# Designing a minibinder against Ivy

The target is inhibitor of vertebrate lysozyme (Ivy), from Gammaproteobacteria.

Target sequence: MRILLFLFVVSSLPISAKTFEIRGFKNASQLIWDDNFKLHINEFFGSKSKQYFWANEKISDQVKAGFSGAPDQVKALGSNAYIVSACRHQSCDEKSAYITNGDLELFAIIAYHCENNSGEIEFCSDGQLVIFYKNVSAKDLLSNHLINWKDDHAPKAAVVFENIN

Starting minibinder: NALREIYDFYYRYAIEGEEPSEEDMEEFLELMYEVLENDPDDREDLEFYVESFAEYFEMKNPDSPYRERMKEMLEELEEQQ

Computed backbone of the complex, before any changes:
């Protein structure tokens, strides 16, 4: 009886993790090869679809595509926050990023294909940063790092927040 | 061309998450050597794919003979600068 109760307590602790740990990875190339990182992207976005890099596809597939190209190293940002990013292969101006502090997380993209007033995808020369959040605290505490990341790559890009719940 | 076939190969395994077979990797090596020998303008793009698969084997199967093959290809690419 006591041994079974001890095992139940131990097994419950790992289930509470809601973010993906990136500190053990060198760069975005290691992350896109990691099946659990791709699963985490799929779980974060679910089956939701919207038009960013292209039309008629899941957001998760577009975010994964933004990790398919030249990788950046995992970077420490202070306060236990880490960021990793990459770009679309053969369209490397368009990028994806992931940031986490272990408790909170955001995904982001930089897109130069934007939805126009007719609902169609067209080229937008200034670009846009889209910050995807599920937790308002993540949006409030981590978004400044993604805005800095945007300013390094696409300084004219507008900032758009998407609640992915 | 060979580089486009390499891209489709890479996308299938890296993004879509399929597991490459030994036969798949031998086909990939043939395409890489074709680019290396015949398409010098594509060397930077080839280097990207070789580096990416080198990371794959380091993570997923460090005992694979393809780990060493990727390293040999990277050395050849550096020599042909």
């Amino acid at each position: 009886m006591r041994i079974l109760l001890f095992l139940f307590v131990v097994s419950s602790l790992p289930i509470s993790a809601k973010t993906f740990e990136i500190r053990g990875f060198k760069n975005a190339s290691q992350l896109i090869w990691d099946d659990n990182f791709k699963l985490h992207i799929n779980e974060f976005f679910g089956s939701k679809s919207k038009q960013y890099f292209w039309a008629n596809e899941k957001i998760s597939d577009q975010v994964k595509a933004g990790f398919s190209g030249a990788p950046d190293q995992v970077k420490a940002l202070g306060s236990n926050a880490y960021i990793v990013s990459a770009c679309r292969h053969q369209s490397c101006d368009e990028k994806s990023a992931y940031i986490t502090n272990g408790d909170l997380e955001l995904f982001a993209i930089i897109a130069y294909h934007c939805e126009n007033n007719s609902g169609e995808i067209e080229f937008c020369s200034d670009g846009q940063l889209v910050i995807f959040y599920k937790n308002v605290s993540a949006k409030d505490l981590l978004s400044n790092h993604l805005i800095n990341w945007k300013d390094d790559h696409a300084p004219k890009a507008a900032v758009v927040f998407e609640n992915i719940n | 061309n060979a580089l486009r076939e390499i891209y489709d190969f890479y996308y299938r395994y890296a993004i879509e998450g399929e597991e490459p077979s030994e036969e798949d990797m031998e086909e990939f090596l043939e395409l890489m050597y074709e680019v290396l020998e015949n398409d010098p303008d594509d060397r930077e793009d080839l280097e990207f794919y070789v580096e990416s698969f080198a990371e794959y084997f380091e993570m997923k199967n460090p005992d694979s003979p393809y780990r060493e093959r990727m390293k040999e290809m990277l050395e050849e690419l550096e020599e042909q600068q």

Every structure and outcome here is a computed prediction, and none is measured in an assay.

## The end of the binder's first helix and the loop beyond

Q: Does A14L, in helix 1, strengthen the binder's predicted hold on the target?

A: No, predicted binding gets weaker than in the parent, meaning the best design so far. A14 rests against target W33, and its backbone hydrogen-bonds to target K38. L14 still touches W33 but loses that bond, and binder Y10 and Y13 lose contact with W33. The larger side chain probably crowds its neighbours.

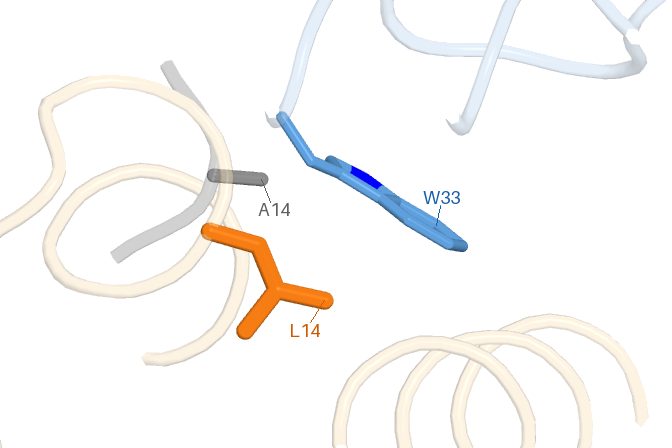
A14L beside target W33, with the old side chain in gray, the new one in orange and target residues in blue. Throughout, dashed lines are the polar contacts of just the one model drawn; some don't hold up in repeat predictions, and the text doesn't count them.

Q: Say we put E19K into the loop after helix 1. Is the prediction a gain, a loss or no real change in binding?

A: A gain. E19 places a negative charge near target D35, which is also negative, whereas K19 forms a salt bridge with it. Binder K60 meanwhile shifts from target D35 to D34 and gives up its hydrogen bond to the W33 backbone. Turning repulsion into attraction likely explains the improvement, and this design becomes the parent.

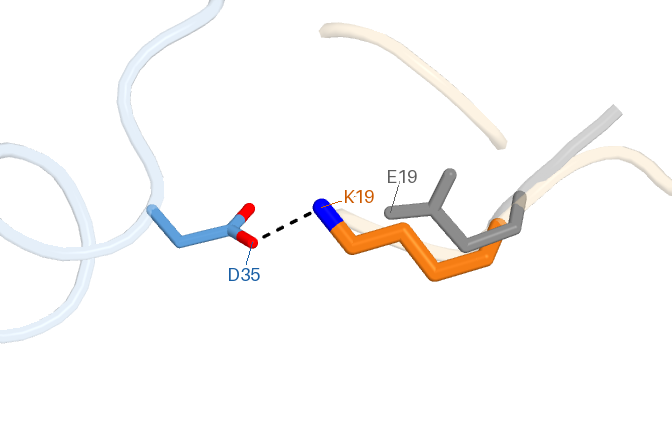
E19K beside target D35.

Q: With K19 in place, does A14L make the modelled association less stable?

A: Yes, much less stable. The backbone bond to target K38 disappears again, binder Y10 and Y13 leave target W33, and binder S52 loses its backbone bond to W33. New packing by binder Y11, S52 and E55 evidently does not compensate, so A14 stays.

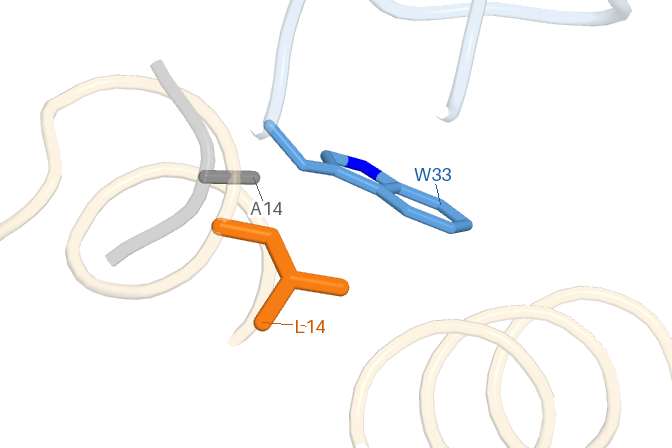
A14L beside target W33.

## The binder's third helix and its surroundings

Q: Is F48E, in helix 3, expected to tighten the binder's grip?

A: No, predicted binding is far weaker, and the complex has no reliable placement. F48 lies against G69 and H89 in the target's loops. Glutamate removes the flat, nonpolar ring and brings a charge that is probably costly to bury there.

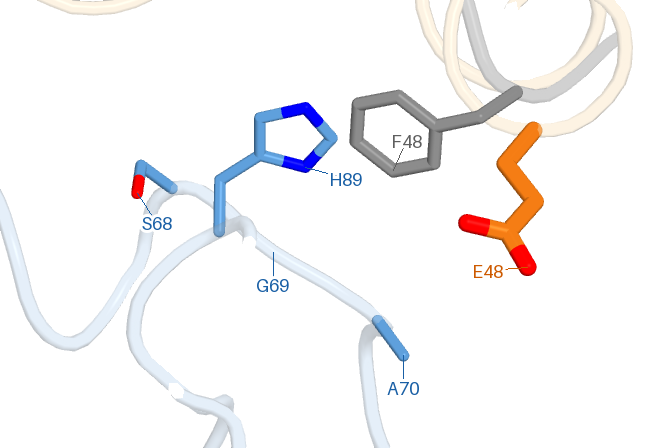
F48E laid onto the parent's pose, near target S68, G69, A70 and H89.

Q: Suppose we combine S21T, in the loop, with E55T, in helix 3. Does predicted binding rise, fall or hold level?

A: It rises. Position 21 has no lasting target contact with either side chain. E55 forms a salt bridge with target K26 and a hydrogen bond to target Q30, which the shorter T55 gives up while packing against target S29 and Q30. A compact side chain may suit this spot, but neither replacement is tested alone, so the credit cannot be assigned. Both pass into the new parent.

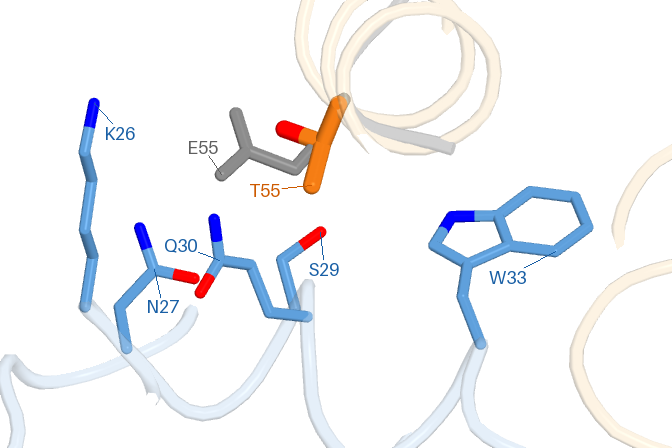
E55T near target K26, S29, Q30 and W33.

Q: On this parent, does A14L destabilize the predicted complex?

A: Yes, it is less stable. L14 keeps the backbone bond to target K38 this time and reaches target I32 and S68 as well as W33. However, binder I15 loses I32 and S68 and moves toward target K64. Leucine seems to take over space that its neighbour already fills well.

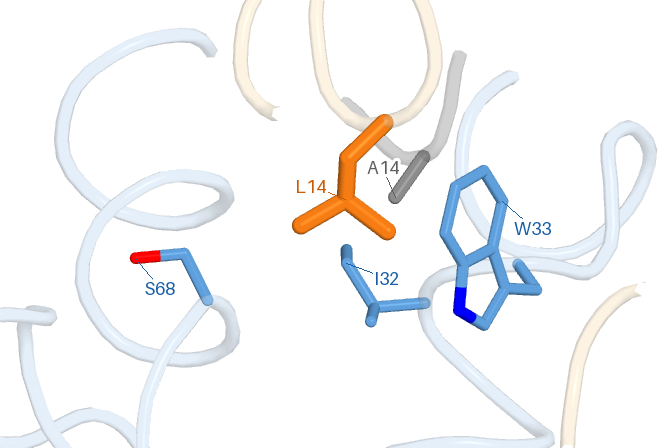
A14L among target I32, W33 and S68.

Q: Do S52N and F53Q together, in helix 3, strengthen predicted binding?

A: No, it weakens sharply, and the model cannot position the binder with confidence. In the parent, S52 hydrogen-bonds to target W33 through its side chain and backbone, while F53 packs against the same residue. Asparagine may be too large and glutamine too polar, though this design cannot separate their effects.

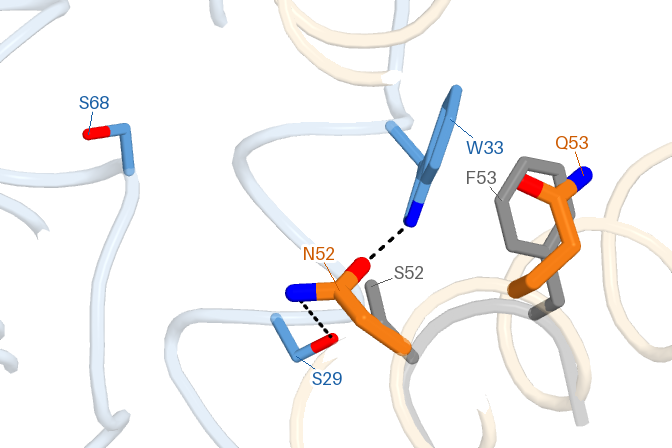
S52N and F53Q near target S29, W33 and S68.

## Around target W33 and H89

Q: Say helix 1 carries Y10F. Should we expect a gain, a loss or no real change?

A: A large predicted loss. Y10 packs against target W33 and hydrogen-bonds to the backbone of target S68. F10 keeps the packing but lacks the hydroxyl that makes the bond. Since nothing else distinguishes the two side chains, that hydroxyl appears to be an important anchor.

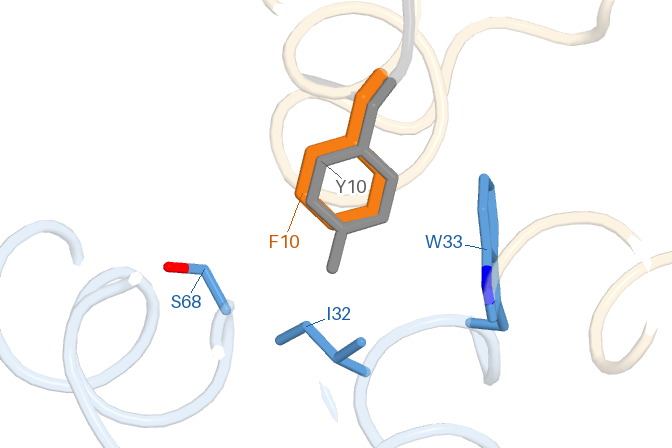
Y10F near target I32, W33 and S68.

Q: Does pairing K19T in the loop with F53W in helix 3 make the computed association less stable?

A: Yes, stability falls. T19 loses the salt bridge to target D35, although binder K60 picks up that partner. W53 packs against target W33 just as F53 does, so the larger ring finds no new partner. The lost charge, the added bulk or both could be responsible.

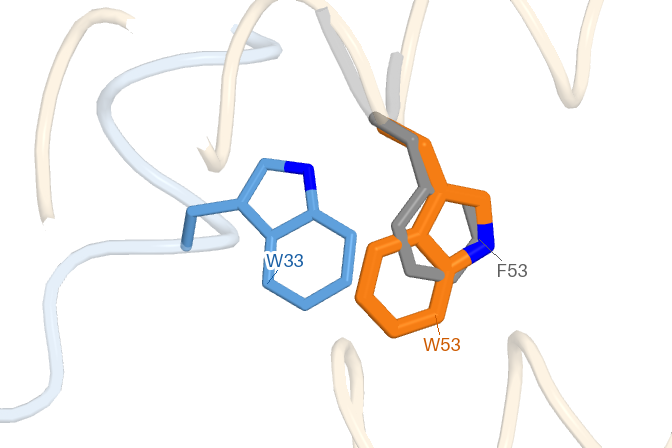
F53W beside target W33.

Q: Does D45A, in helix 3, improve the binder's modelled hold?

A: No, predicted binding stays roughly where it is. Neither aspartate nor alanine makes a persistent target contact here, which fits the indifference to losing this charge. The parent keeps D45.

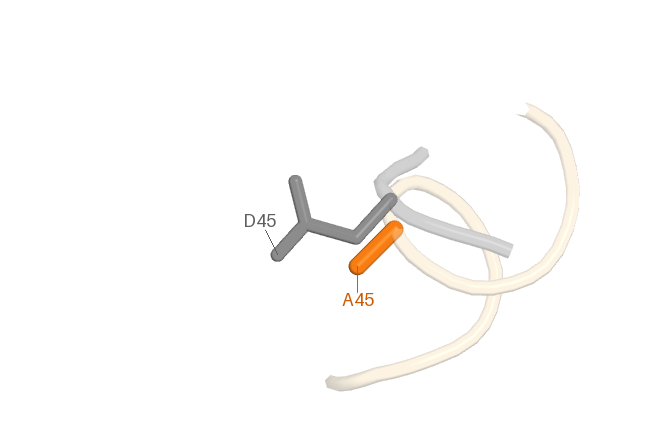
D45A, with no target residue close enough to be drawn.

Q: Say we introduce Y49E in helix 3. Is a gain, a loss or no real change predicted?

A: A large loss, with no dependable model of the bound state. Y49 both packs against target H89 and hydrogen-bonds to it. Glutamate can in principle bond to histidine, but it is shorter and has no ring, so it probably cannot reproduce that fit.

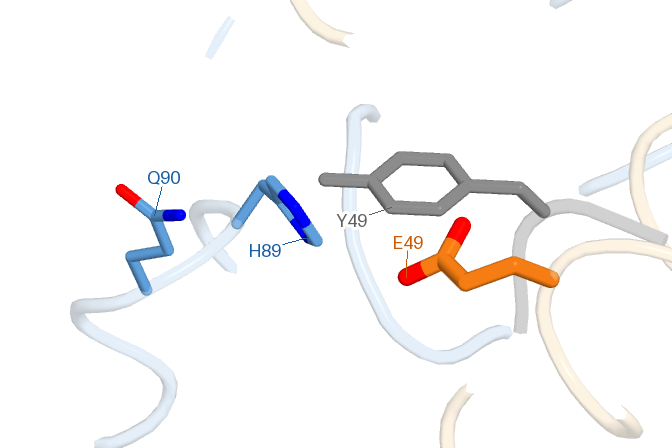
Y49E laid onto the parent's pose, near target H89 and Q90.

Q: Does Y10M, in helix 1, loosen the predicted association?

A: Yes, greatly, and the binder's placement becomes uncertain. Methionine is hydrophobic, but it offers neither a ring for target W33 nor a hydroxyl for the target S68 backbone. Together with Y10F, this suggests that the site needs tyrosine's combination of packing and hydrogen bonding.

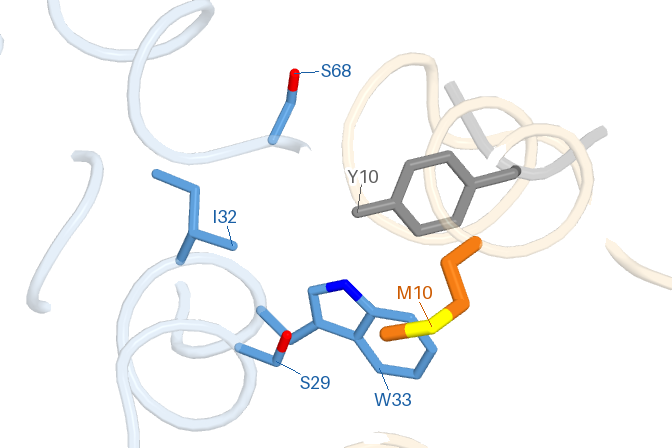
Y10M near target S29, I32, W33 and S68.

Q: Is Y13R, in helix 1, predicted to strengthen binding?

A: No, the prediction is far weaker, and no convincing arrangement emerges. Y13 is another of the rings packed against target W33. Arginine can stack on tryptophan in other proteins, but here a flexible, charged chain seems a poor substitute.

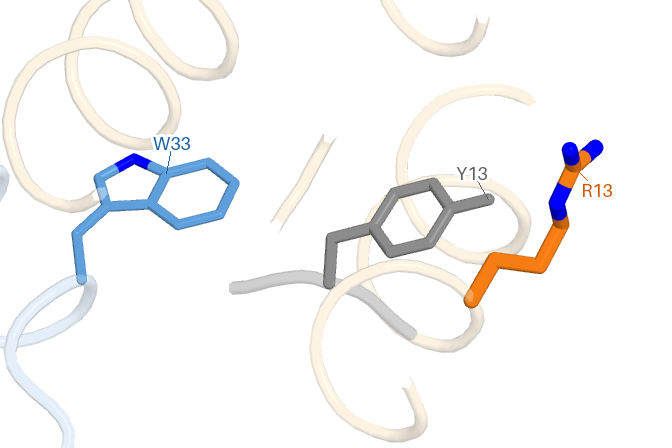
Y13R laid onto the parent's pose, beside target W33.

Q: Suppose helix 1 takes A14G. Does computed binding gain, lose or stay level?

A: It loses heavily, and the model no longer settles on a trustworthy complex. Glycine removes the methyl group that touches target W33 and tends to destabilize helices, which could also disturb the backbone bond to target K38. Since leucine also fares worse, alanine appears to match the available space.

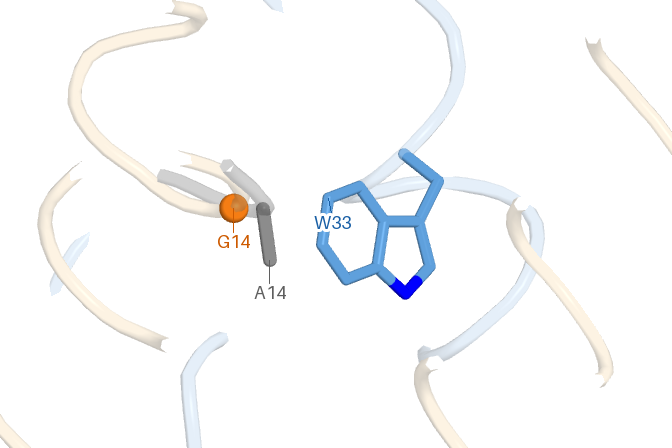
A14G beside target W33.

## Across the binder's three helices

Q: Does F48M, in helix 3, make the modelled complex less stable?

A: Yes, it is less stable. M48 keeps the contact with target G69 and reaches target A70, but loses the packing that F48 has against target H89. The drop is milder than with glutamate, suggesting that nonpolar bulk does part of the job and an aromatic ring does it better.

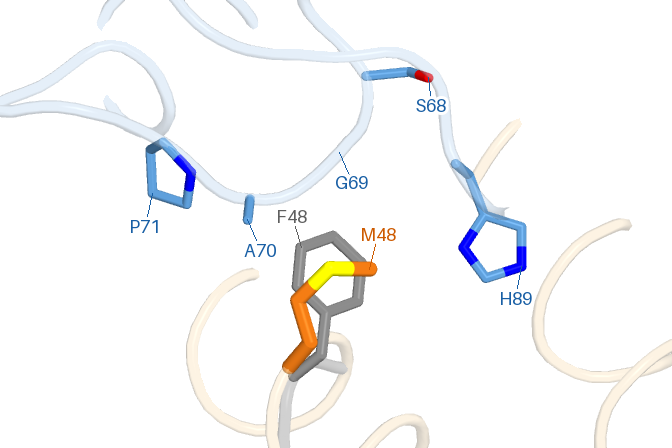
F48M near target G69, A70 and H89.

Q: Does S52I, in helix 3, give a firmer predicted hold?

A: No, a far weaker one. I52 packs against target S29 and W33 and retains the backbone bond to W33, but the side-chain hydrogen bond is gone. Extra nonpolar surface apparently cannot replace a small hydroxyl-bearing residue here. This design also shows that changing S52 is damaging even with F53 intact.

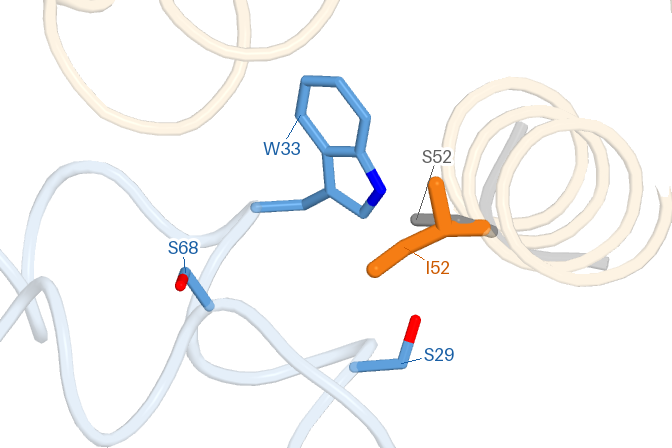
S52I near target S29, W33 and S68.

Q: Say we place M25E in helix 2. Gain, loss or no real change in predicted binding?

A: A gain. Neither M25 nor E25 holds a steady contact with the target. Elsewhere, binder K60 gains a salt bridge with target D35, packs against target W33 and bonds to its backbone, while binder M59 leaves W33. Any effect is presumably indirect, and the contacts do not reveal its cause. This design becomes the parent.

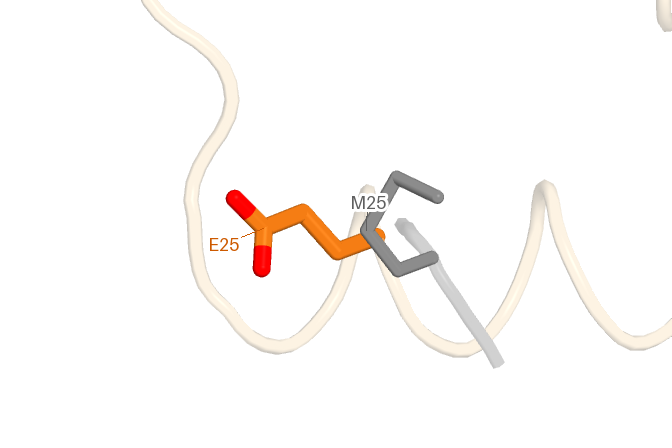
M25E, with no target residue close enough to be drawn.

Q: With E25 present, does A14L in helix 1 reduce the predicted stability of the complex?

A: Yes, stability drops. L14 keeps the backbone bond to target K38 and touches target I32, W33 and S68. Binder I15 again loses I32 and S68, and binder Y10 stops packing against S68. As on the earlier parents, leucine's bulk seems to come at its neighbours' expense, so A14 is kept.

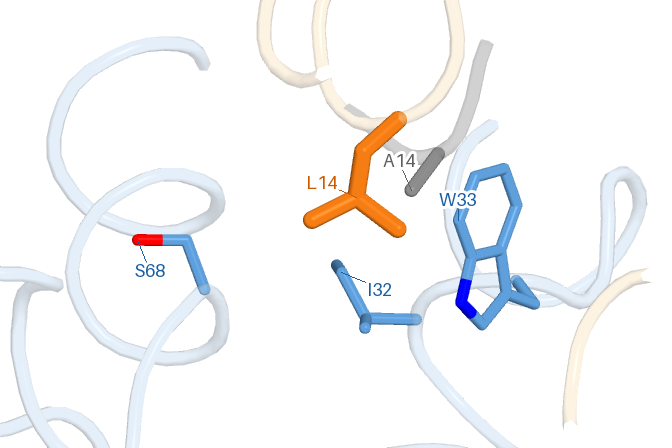
A14L among target I32, W33 and S68.

## The whole interface

The best design carries E19K, S21T, M25E and E55T. It is predicted to bind far better than the starting design, and its interface is modelled with confidence.

Final sequence: NALREIYDFYYRYAIEGEKPTEEDEEEFLELMYEVLENDPDDREDLEFYVESFATYFEMKNPDSPYRERMKEMLEELEEQQ

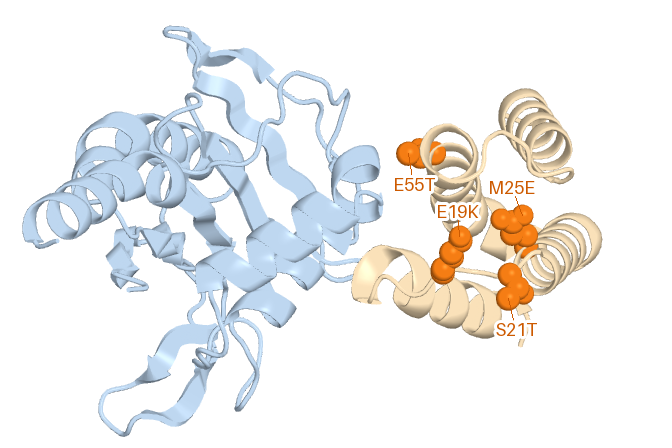
The final complex, with the target in pale blue, the binder in pale orange and side chains that differ from the start as orange spheres.

The predictions favor a binder that surrounds target W33 with closely fitted side chains from helices 1 and 3. Binder Y10, Y13, F53 and Y56 supply aromatic packing, although Y56 is never varied. Position 10 needs tyrosine, whose hydroxyl reaches the target S68 backbone. Position 14 does best with alanine, which leaves room for binder I15 against target I32 and S68, and position 52 does best with a small, hydrogen-bonding serine.

At target H89, the predictions favor aromatic residues at binder positions 48 and 49, with Y49 also providing a hydrogen bond. Near target D35 they favor positive charge. K19 first brings the improvement there, although K60 holds the salt bridge in the final model. Threonine at position 55 fits against target S29, Q30 and W33, but its benefit is seen only alongside S21T, and the benefit of E25 remains unexplained.

The changes to avoid, by these predictions, are negative charge facing target D35, charged or flexible substitutes for the interface rings, loss of the hydroxyl at binder position 10, added bulk at 14 or 52, and glycine at 14.